# Fitting a minibinder to 6-carboxy-5,6,7,8-tetrahydropterin synthase

This site on 6-carboxy-5,6,7,8-tetrahydropterin synthase from Terriglobia offered little hydrophobic surface to grip. It was mostly histidines, asparagines, glycines and charged residues, so a binder had to repay the cost of displacing water from polar groups. All structures and changes in binding described here were predicted, not measured.

Target sequence: MTTVTRRYEFSASHRLHSPELSDAENARLFGKCNNPFGHGHNYVLDVTVAGAVDPSTGLILPLPKLDNLIDETVLKLFDHRNINLDVPQFAERVPTTENVILVILELLRQHWNAYLGDTAAQLLHVRIQETERNFFEV

Starting binder: MEYEEKEFDVSEDLGIKVKLIILPTKDPDKIRVEFWFHDLEDDDDDYYIVYFEIPRKKSLSEEEIEELLKKALEVYLNR

In silico complex, binder last:
Amino acid sequence: MTTVTRRYEFSASHRLHSPELSDAENARLFGKCNNPFGHGHNYVLDVTVAGAVDPSTGLILPLPKLDNLIDETVLKLFDHRNINLDVPQFAERVPTTENVILVILELLRQHWNAYLGDTAAQLLHVRIQETERNFFEV
Amino acid sequence: MEYEEKEFDVSEDLGIKVKLIILPTKDPDKIRVEFWFHDLEDDDDDYYIVYFEIPRKKSLSEEEIEELLKKALEVYLNR
């Protein structure tokens, strides 16, 4: 089994706010991410795929198939969007990066067979870099 | 989903980078105009955002953008 990691980038904004917390608790917990108009990041999304190297092609998978999955299911949903306002999966969910990566994982699992079901490639894990200091992986 | 993006410097004296993003909303009769502000002295890639939802237009003139930017900048500077 060999792995390949493919890197994608998107920009999105979010406001971190829980209706279960007071205004003071939200401000203390989320800081600048609680600003009413939101706060934006340039996210880096790394998708790691595992598979046997095909002896006839030398490839684990044709990368354009992975790119199509990411473009159509993840980037279309998040890129240049306000996650609170524009992303239906976050209508009632705090758009922390922890939750964003879980939604992305769900989307990839849900659509995997449609885009990559004719390959032996398997989704191994997903990583998001939110800032230089904040990284999330599942 | 479609969007327009433009980047410009508000003022070298202020050291503020601004991205303009114009995108559709769920309401087909409206567009959202977002200004993404970044202080150039901040070494993180965090942005402060101010946005407006306005009636849908084919395009915004430079004067319309400048008027919205002035409003957004006032919000940003008093944040």
């Amino acid at each position: 089994m060999t792995t390949v990691t493919r890197r994608y980038e998107f920009s999105a904004s979010h406001r971190l706010h829980s209706p279960e917390l007071s205004d003071a608790e939200n401000a203390r917990l989320f800081g600048k991410c609680n600003n009413p108009f939101g706060h934006g990041h340039n996210y880096v999304l790394d998708v790691t795929v595992a598979g046997a190297v095909d002896p006839s092609t030398g490839l684990i998978l044709p990368l354009p198939k992975l790119d199509n999955l990411i473009d159509e299911t993840v980037l279309k949903l998040f890129d240049h969007r306000n996650i609170n306002l524009d992303v239906p999966q976050f209508a009632e969910r705090v758009p922390t990066t922890e939750n964003v990566i879980l939604v992305i994982l769900e989307l990839l699992r849900q659509h995997w067979n449609a885009y990559l079901g004719d390959t032996a490639a398997q989704l191994l894990h997903v990583r998001i870099q939110e800032t230089e200091r904040n990284f999330f992986e599942v | 989903m479609e969007y327009e993006e433009k980047e410009f410097d508000v003022s070298e004296d202020l050291g503020i980078k601004v991205k303009l993003i114009i995108l559709p909303t769920k309401d087909p009769d409206k567009i959202r105009v977002e200004f993404w502000f970044h202080d150039l002295e901040d070494d993180d890639d965090d942005y402060y955002i101010v946005y407006f939802e306005i009636p849908r237009k084919k395009s915004l003139s430079e004067e319309e953008i400048e008027e919205l930017l002035k409003k957004a900048l006032e919000v940003y500077l008093n944040r």

In the starting model, the binder's fourth strand paired with the backbone of target G38 and G40. Binder W36 lay over target S11, A12, S13 and G40, while binder R32 and D46 formed salt bridges with target D86 and K32, respectively. All substitutions below were made in the binder.

## Step 1: L20V, T25I and Y51F

Binder L20, in the second strand, and T25, in a loop, had no steady target contact. Y51, in the fourth strand, packed against target F37 and L85.

Predicted binding improved, and this became the working design. F51 kept both contacts, while V20 and I25 remained uninvolved. Dropping a hydroxyl may have suited this hydrophobic patch, but no substitution was tested alone.

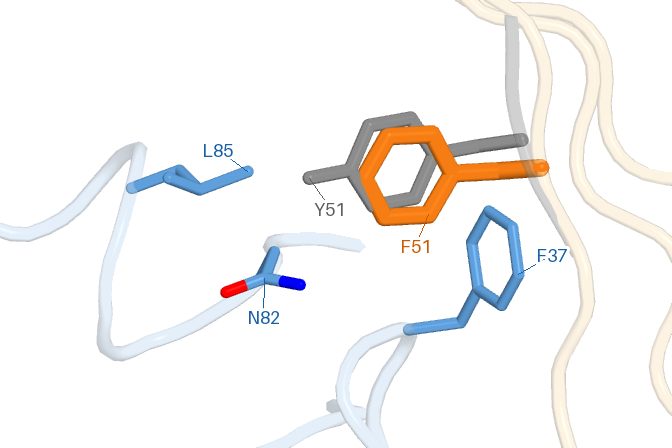
Y51F beside target F37, N82 and L85, with the old side chain gray, the new one orange and target residues blue. Here and below, any dashes link polar atoms that lie close in one sampled model; a bond that most other predictions lack is treated as absent in the text.

## Step 2: Y47W

Binder Y47, in the fourth strand, made backbone hydrogen bonds with target H39 and G40, packed on G40 and hydrogen-bonded to N42.

Predicted binding was essentially unchanged, and tyrosine stayed. Tryptophan preserved the G40 contacts but lost the bonds to H39 and N42. Binder D45 began bonding to target N42, which may have compensated.

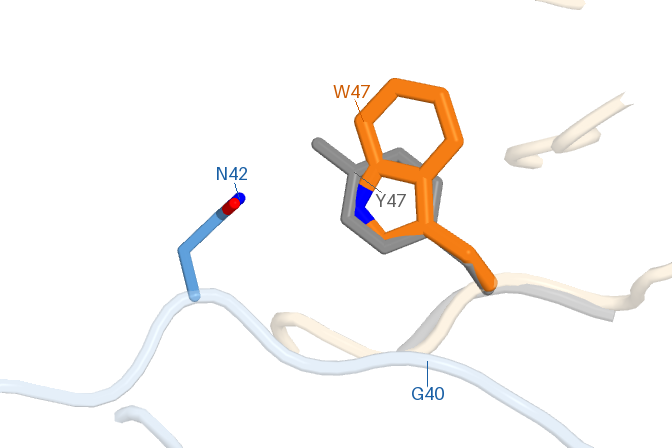
Y47W with target G40 and N42.

## Step 3: K19R and Y47W

Binder K19, in the second strand, only grazed target N42, while Y47 engaged target H39, G40 and N42.

The calculation showed no clear preference, so neither substitution was kept. R19 hydrogen-bonded to target S11 and N42, and W47 behaved as before, but binder D46 let go of target H39. The gains and losses apparently balanced.

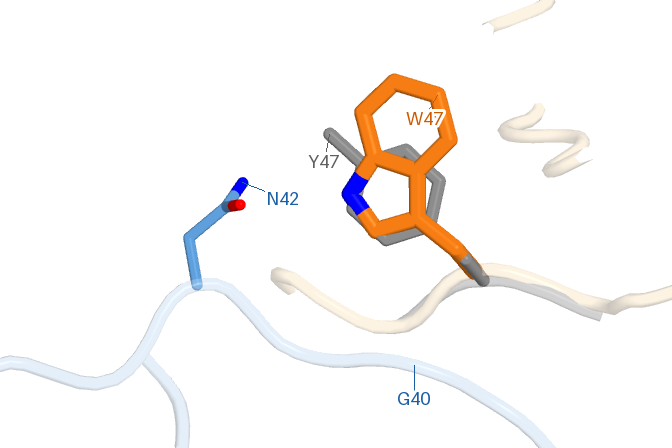
Y47W with target G40 and N42.

## Step 4: E34S and Y48H

Binder E34, in the third strand, lay at the edge of contact with target N82. Y48, in the fourth, packed against target N35 and hydrogen-bonded to it.

The calculation favored the pair, and both joined the working design. H48 kept the same interactions with N35, and S34 had no steady partner. Removing a glutamate that lacked a firm partner may have lowered the cost of shedding water, but the contacts did not reveal which substitution helped.

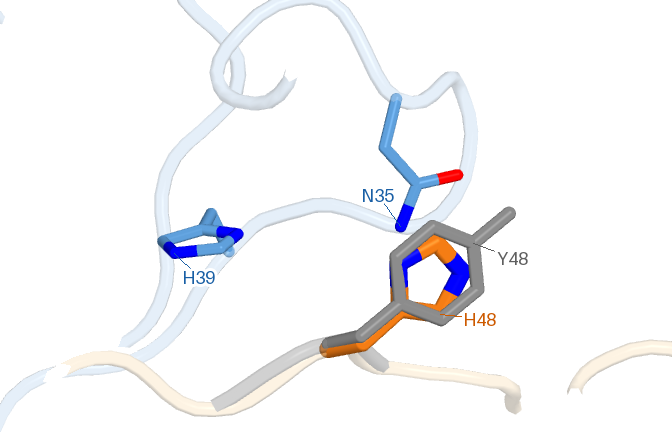
Y48H with target N35 and H39.

## Step 5: Y47H

Binder Y47 still lay along target H39 and G40 and hydrogen-bonded to N42.

Predicted binding was reduced, and the substitution was dropped. Histidine retained the backbone bonds and the G40 packing but lost the bond to N42. Unlike with tryptophan, no new contact appeared to offset that loss, and the smaller ring probably covered less surface.

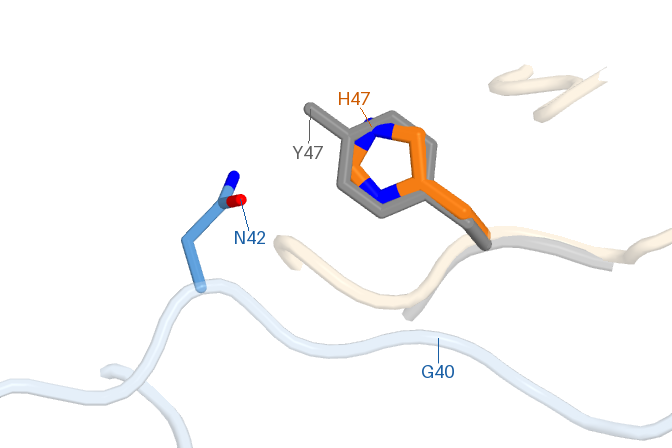
Y47H with target G40 and N42.

## Step 6: L69F

Binder L69 sat in the helix and had no steady contact with the target.

This substitution was favored by the calculation and carried forward. F69 made no steady target contact either, so the interface offered no explanation. Better packing within the binder was one possibility.

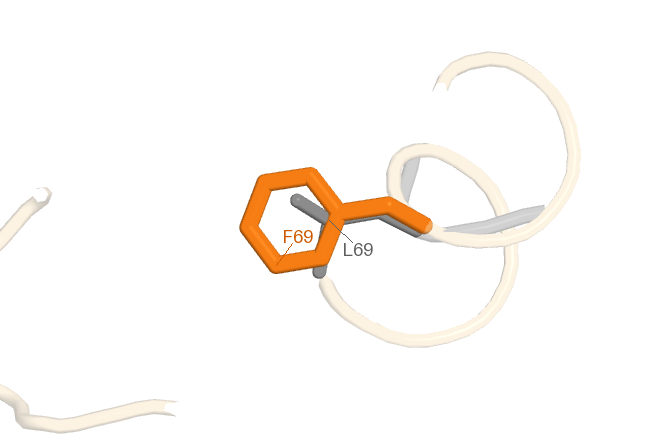
L69F, with no target residue close enough to be drawn.

## Step 7: Y3K

Binder Y3, in the N-terminal loop, packed against target H80.

Predicted binding improved, and K3 entered the working design. Lysine still packed on H80 and added a salt bridge to target D79, the likely source of the gain. Binder K19 and W36 also engaged H80, although some contacts with target H39 and G40 were lost and binder R32 drew near the like-charged target R81.

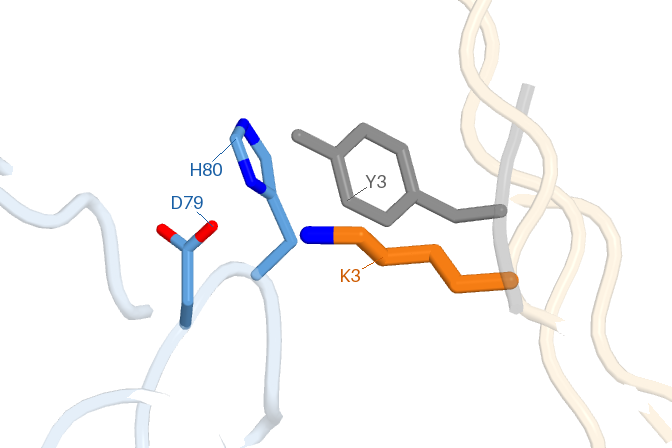
Y3K with target D79 and H80.

## Step 8: I49V

Binder I49, in the fourth strand, bonded through its backbone to target N35 and G38 and packed on F37 and G38.

Predicted binding held about level, and isoleucine was retained. Valine kept the backbone bonds and the G38 packing but no longer reached F37, while binder W36 gained contact with target S13. Another beta-branched, strand-forming residue seemed sufficient here.

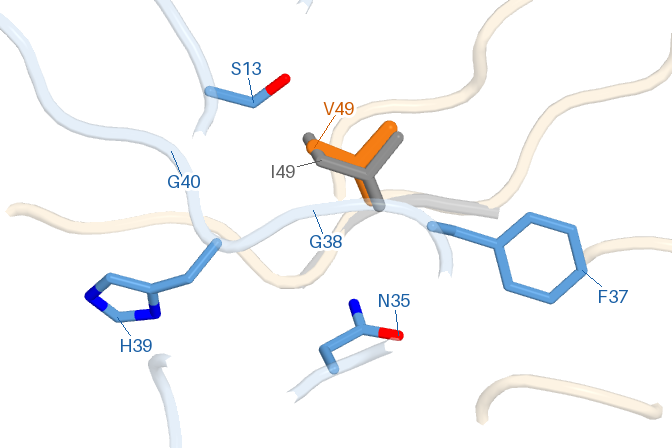
I49V among target S13, N35, F37, G38, H39 and G40.

## Step 9: L23K and I25H

Binder L23, in the second strand, packed against target H80 and R81. I25, in the following loop, just brushed R81.

The pair was strongly disfavored by the calculation and discarded. The complex could not be modelled with confidence, so no new contacts could be read. Lysine may have disrupted the packing and repelled R81, though H25 could also have contributed.

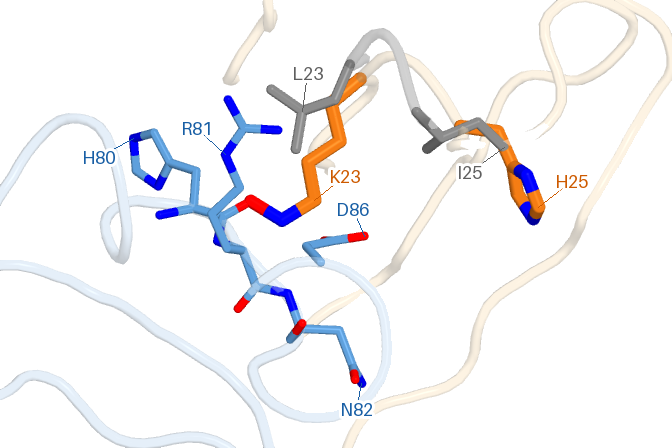
L23K and I25H with target H80, R81, N82 and D86.

## Step 10: L23D and F51E

Binder L23 rested on target H80 and R81, and F51 on target F37 and L85.

Predicted binding fell sharply, no reliable binding mode emerged, and neither substitution was kept. Both put a carboxylate where nonpolar packing had been. Position 23 had now fared poorly with either charge, suggesting a need for hydrophobicity, though another substitution accompanied it each time.

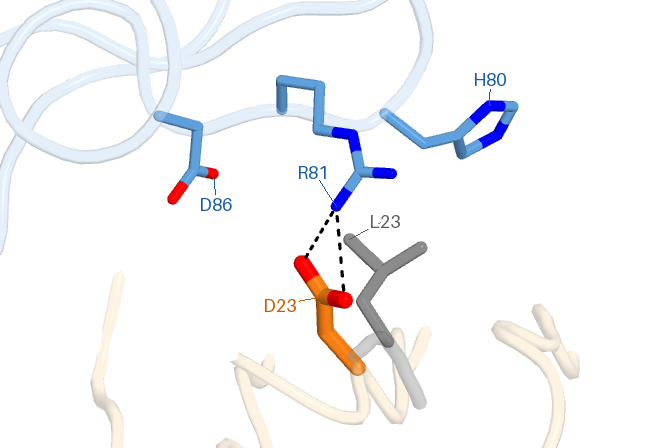
L23D with target H80, R81 and D86.

## Step 11: Y47Q and I49L

Binder Y47 packed on target G40 and N42 and hydrogen-bonded to both. I49 packed on target F37 and G38, with backbone bonds to N35 and G38.

The calculation strongly disfavored this combination, and it was set aside. Q47 kept its hydrogen bonds but stopped packing on N42, while L49 kept isoleucine's contacts and added target S13. Elsewhere, binder K19 lost target H80 and binder F51 lost target L85. Giving up the aromatic ring or the beta branch may have shifted the strand.

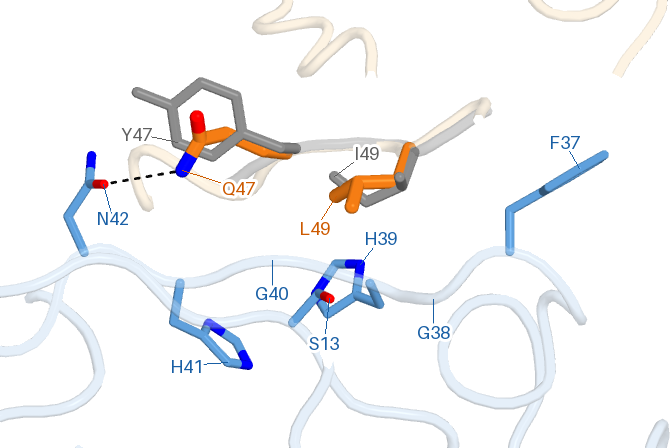
I49L and Y47Q with target S13, F37, G38, H39, G40, H41 and N42.

## Step 12: K19R

Binder K19 had hydrogen-bonded to target H80 since step 7.

Predicted binding was reduced, so lysine remained. Arginine turned to target S11 and N42 instead, while binder W36 lost target H80 and binder D45 lost its bond to target N42. Arginine had probably been tolerated in step 3 because there was no H80 bond to forfeit then.

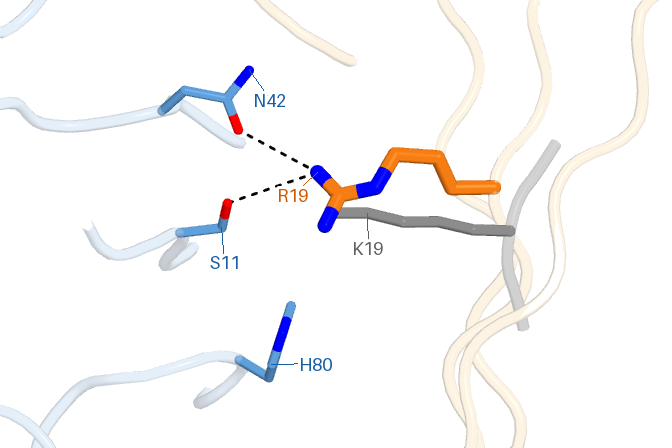
K19R with target S11, N42 and H80.

## Step 13: I49P

Binder I49 lay against target F37 and G38, its backbone bonded to N35 and G38.

A large drop in predicted binding ruled this substitution out. Proline touched only target S13, both backbone bonds disappeared, and neighboring binder H48 lost target N35. Lacking an amide hydrogen, proline most likely broke the strand pairing.

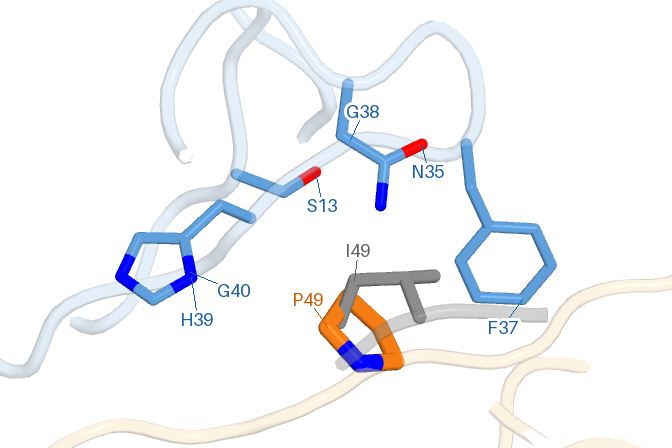
I49P among target S13, N35, F37, G38, H39 and G40.

## Step 14: I25V, D45T and I49K

Binder I25 skimmed target R81, loop residue D45 hydrogen-bonded to target N42, and I49 engaged target N35, F37 and G38.

Predicted binding was greatly reduced, and all three were dropped. The modelled complex was too uncertain to interpret. Placing lysine's charge amid the strand pairing was a plausible cause, but its effect could not be separated from the others.

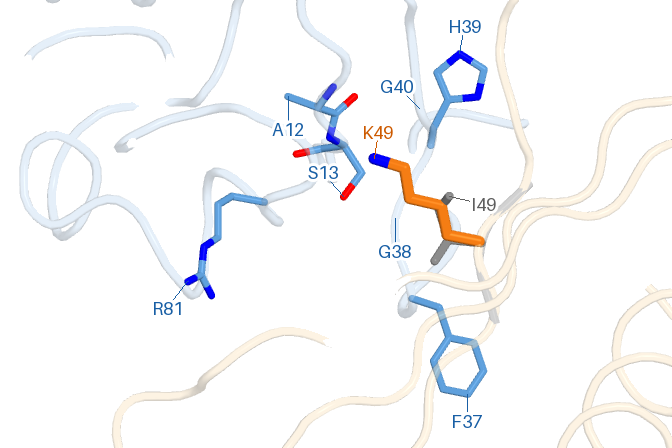
I49K, overlaid on the working design's pose, with target A12, S13, F37, G38, H39, G40 and R81.

## Step 15: K19T and I25Q

Binder K19 hydrogen-bonded to target H80, and I25 made only marginal contact with target R81.

The calculation disfavored the pair, leaving the working design as it was. T19 had no steady partner and Q25 scarcely reached target D86, though binder K3 gained a hydrogen bond to target H80. Losing the bond from position 19 may have mattered, as in step 12, but Q25 could have shared the blame.

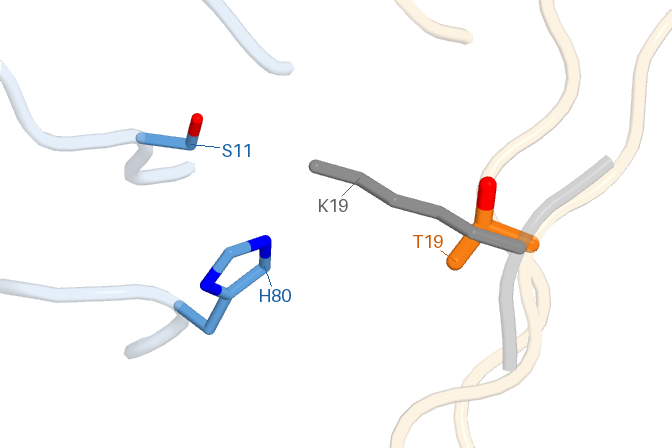
K19T with target S11 and H80.

## Step 16: H48N and F51Q

Binder H48 packed on and hydrogen-bonded to target N35, while F51 packed on target F37 and L85.

Predicted binding was much reduced, and the pair was not adopted. N48 kept the hydrogen bond without the packing, and Q51 made only glancing contact with target N82 and L85. Binder I49 and V50 also came off target F37. Together, the two amides apparently could not replace the packing of the rings.

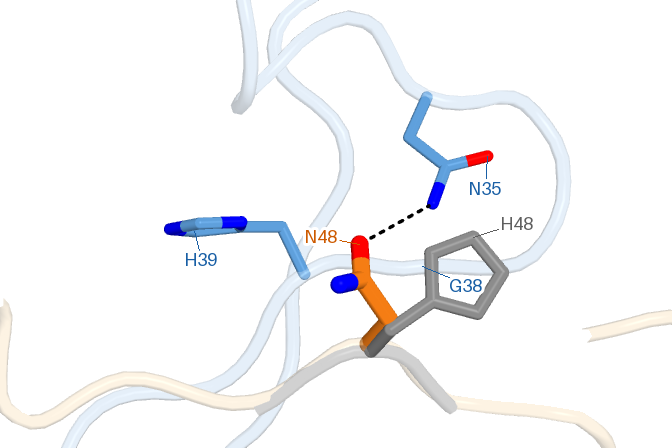
H48N with target N35, G38 and H39.

## The final design

The best design overall came from step 7 and carried Y3K, L20V, T25I, E34S, Y48H, Y51F and L69F. Its interface was modelled with confidence, and its predicted binding was far better than the starting binder's.

Final binder: MEKEEKEFDVSEDLGIKVKVIILPIKDPDKIRVSFWFHDLEDDDDDYHIVFFEIPRKKSLSEEEIEELFKKALEVYLNR

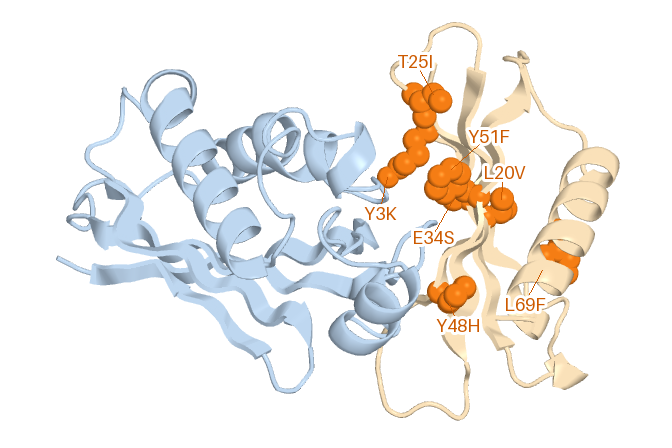
The final complex, with the target pale blue, the binder pale orange and side chains that differ from the start as orange spheres.

## What this target wants from a binder

The predictions favored a strand at binder positions 47 to 51, paired with the backbone of target G38 and G40. They preferred a large aromatic at 47, a hydrogen-bonding ring at 48 against target N35, isoleucine or valine at 49, and phenylalanine at 51 against target F37 and L85. The preferences at 48 and 51 rested on combined substitutions only.

Around target H80, they favored lysine at binder position 3, which also reached target D79, lysine at 19, and probably a hydrophobic residue at 23. Binder I21 and W36 packed here too, and salt bridges linked binder R32 to target D86 and binder D44 and D46 to target K32, but these positions were never varied.

The calculation argued against proline at binder position 49, histidine at 47, and arginine at 19 once lysine had engaged target H80. Less certainly, it argued against charges at 23, 49 or 51, and against trading rings for amides along the strand. Polar as this site was, predicted binding fared best when hydrogen bonds came with close packing.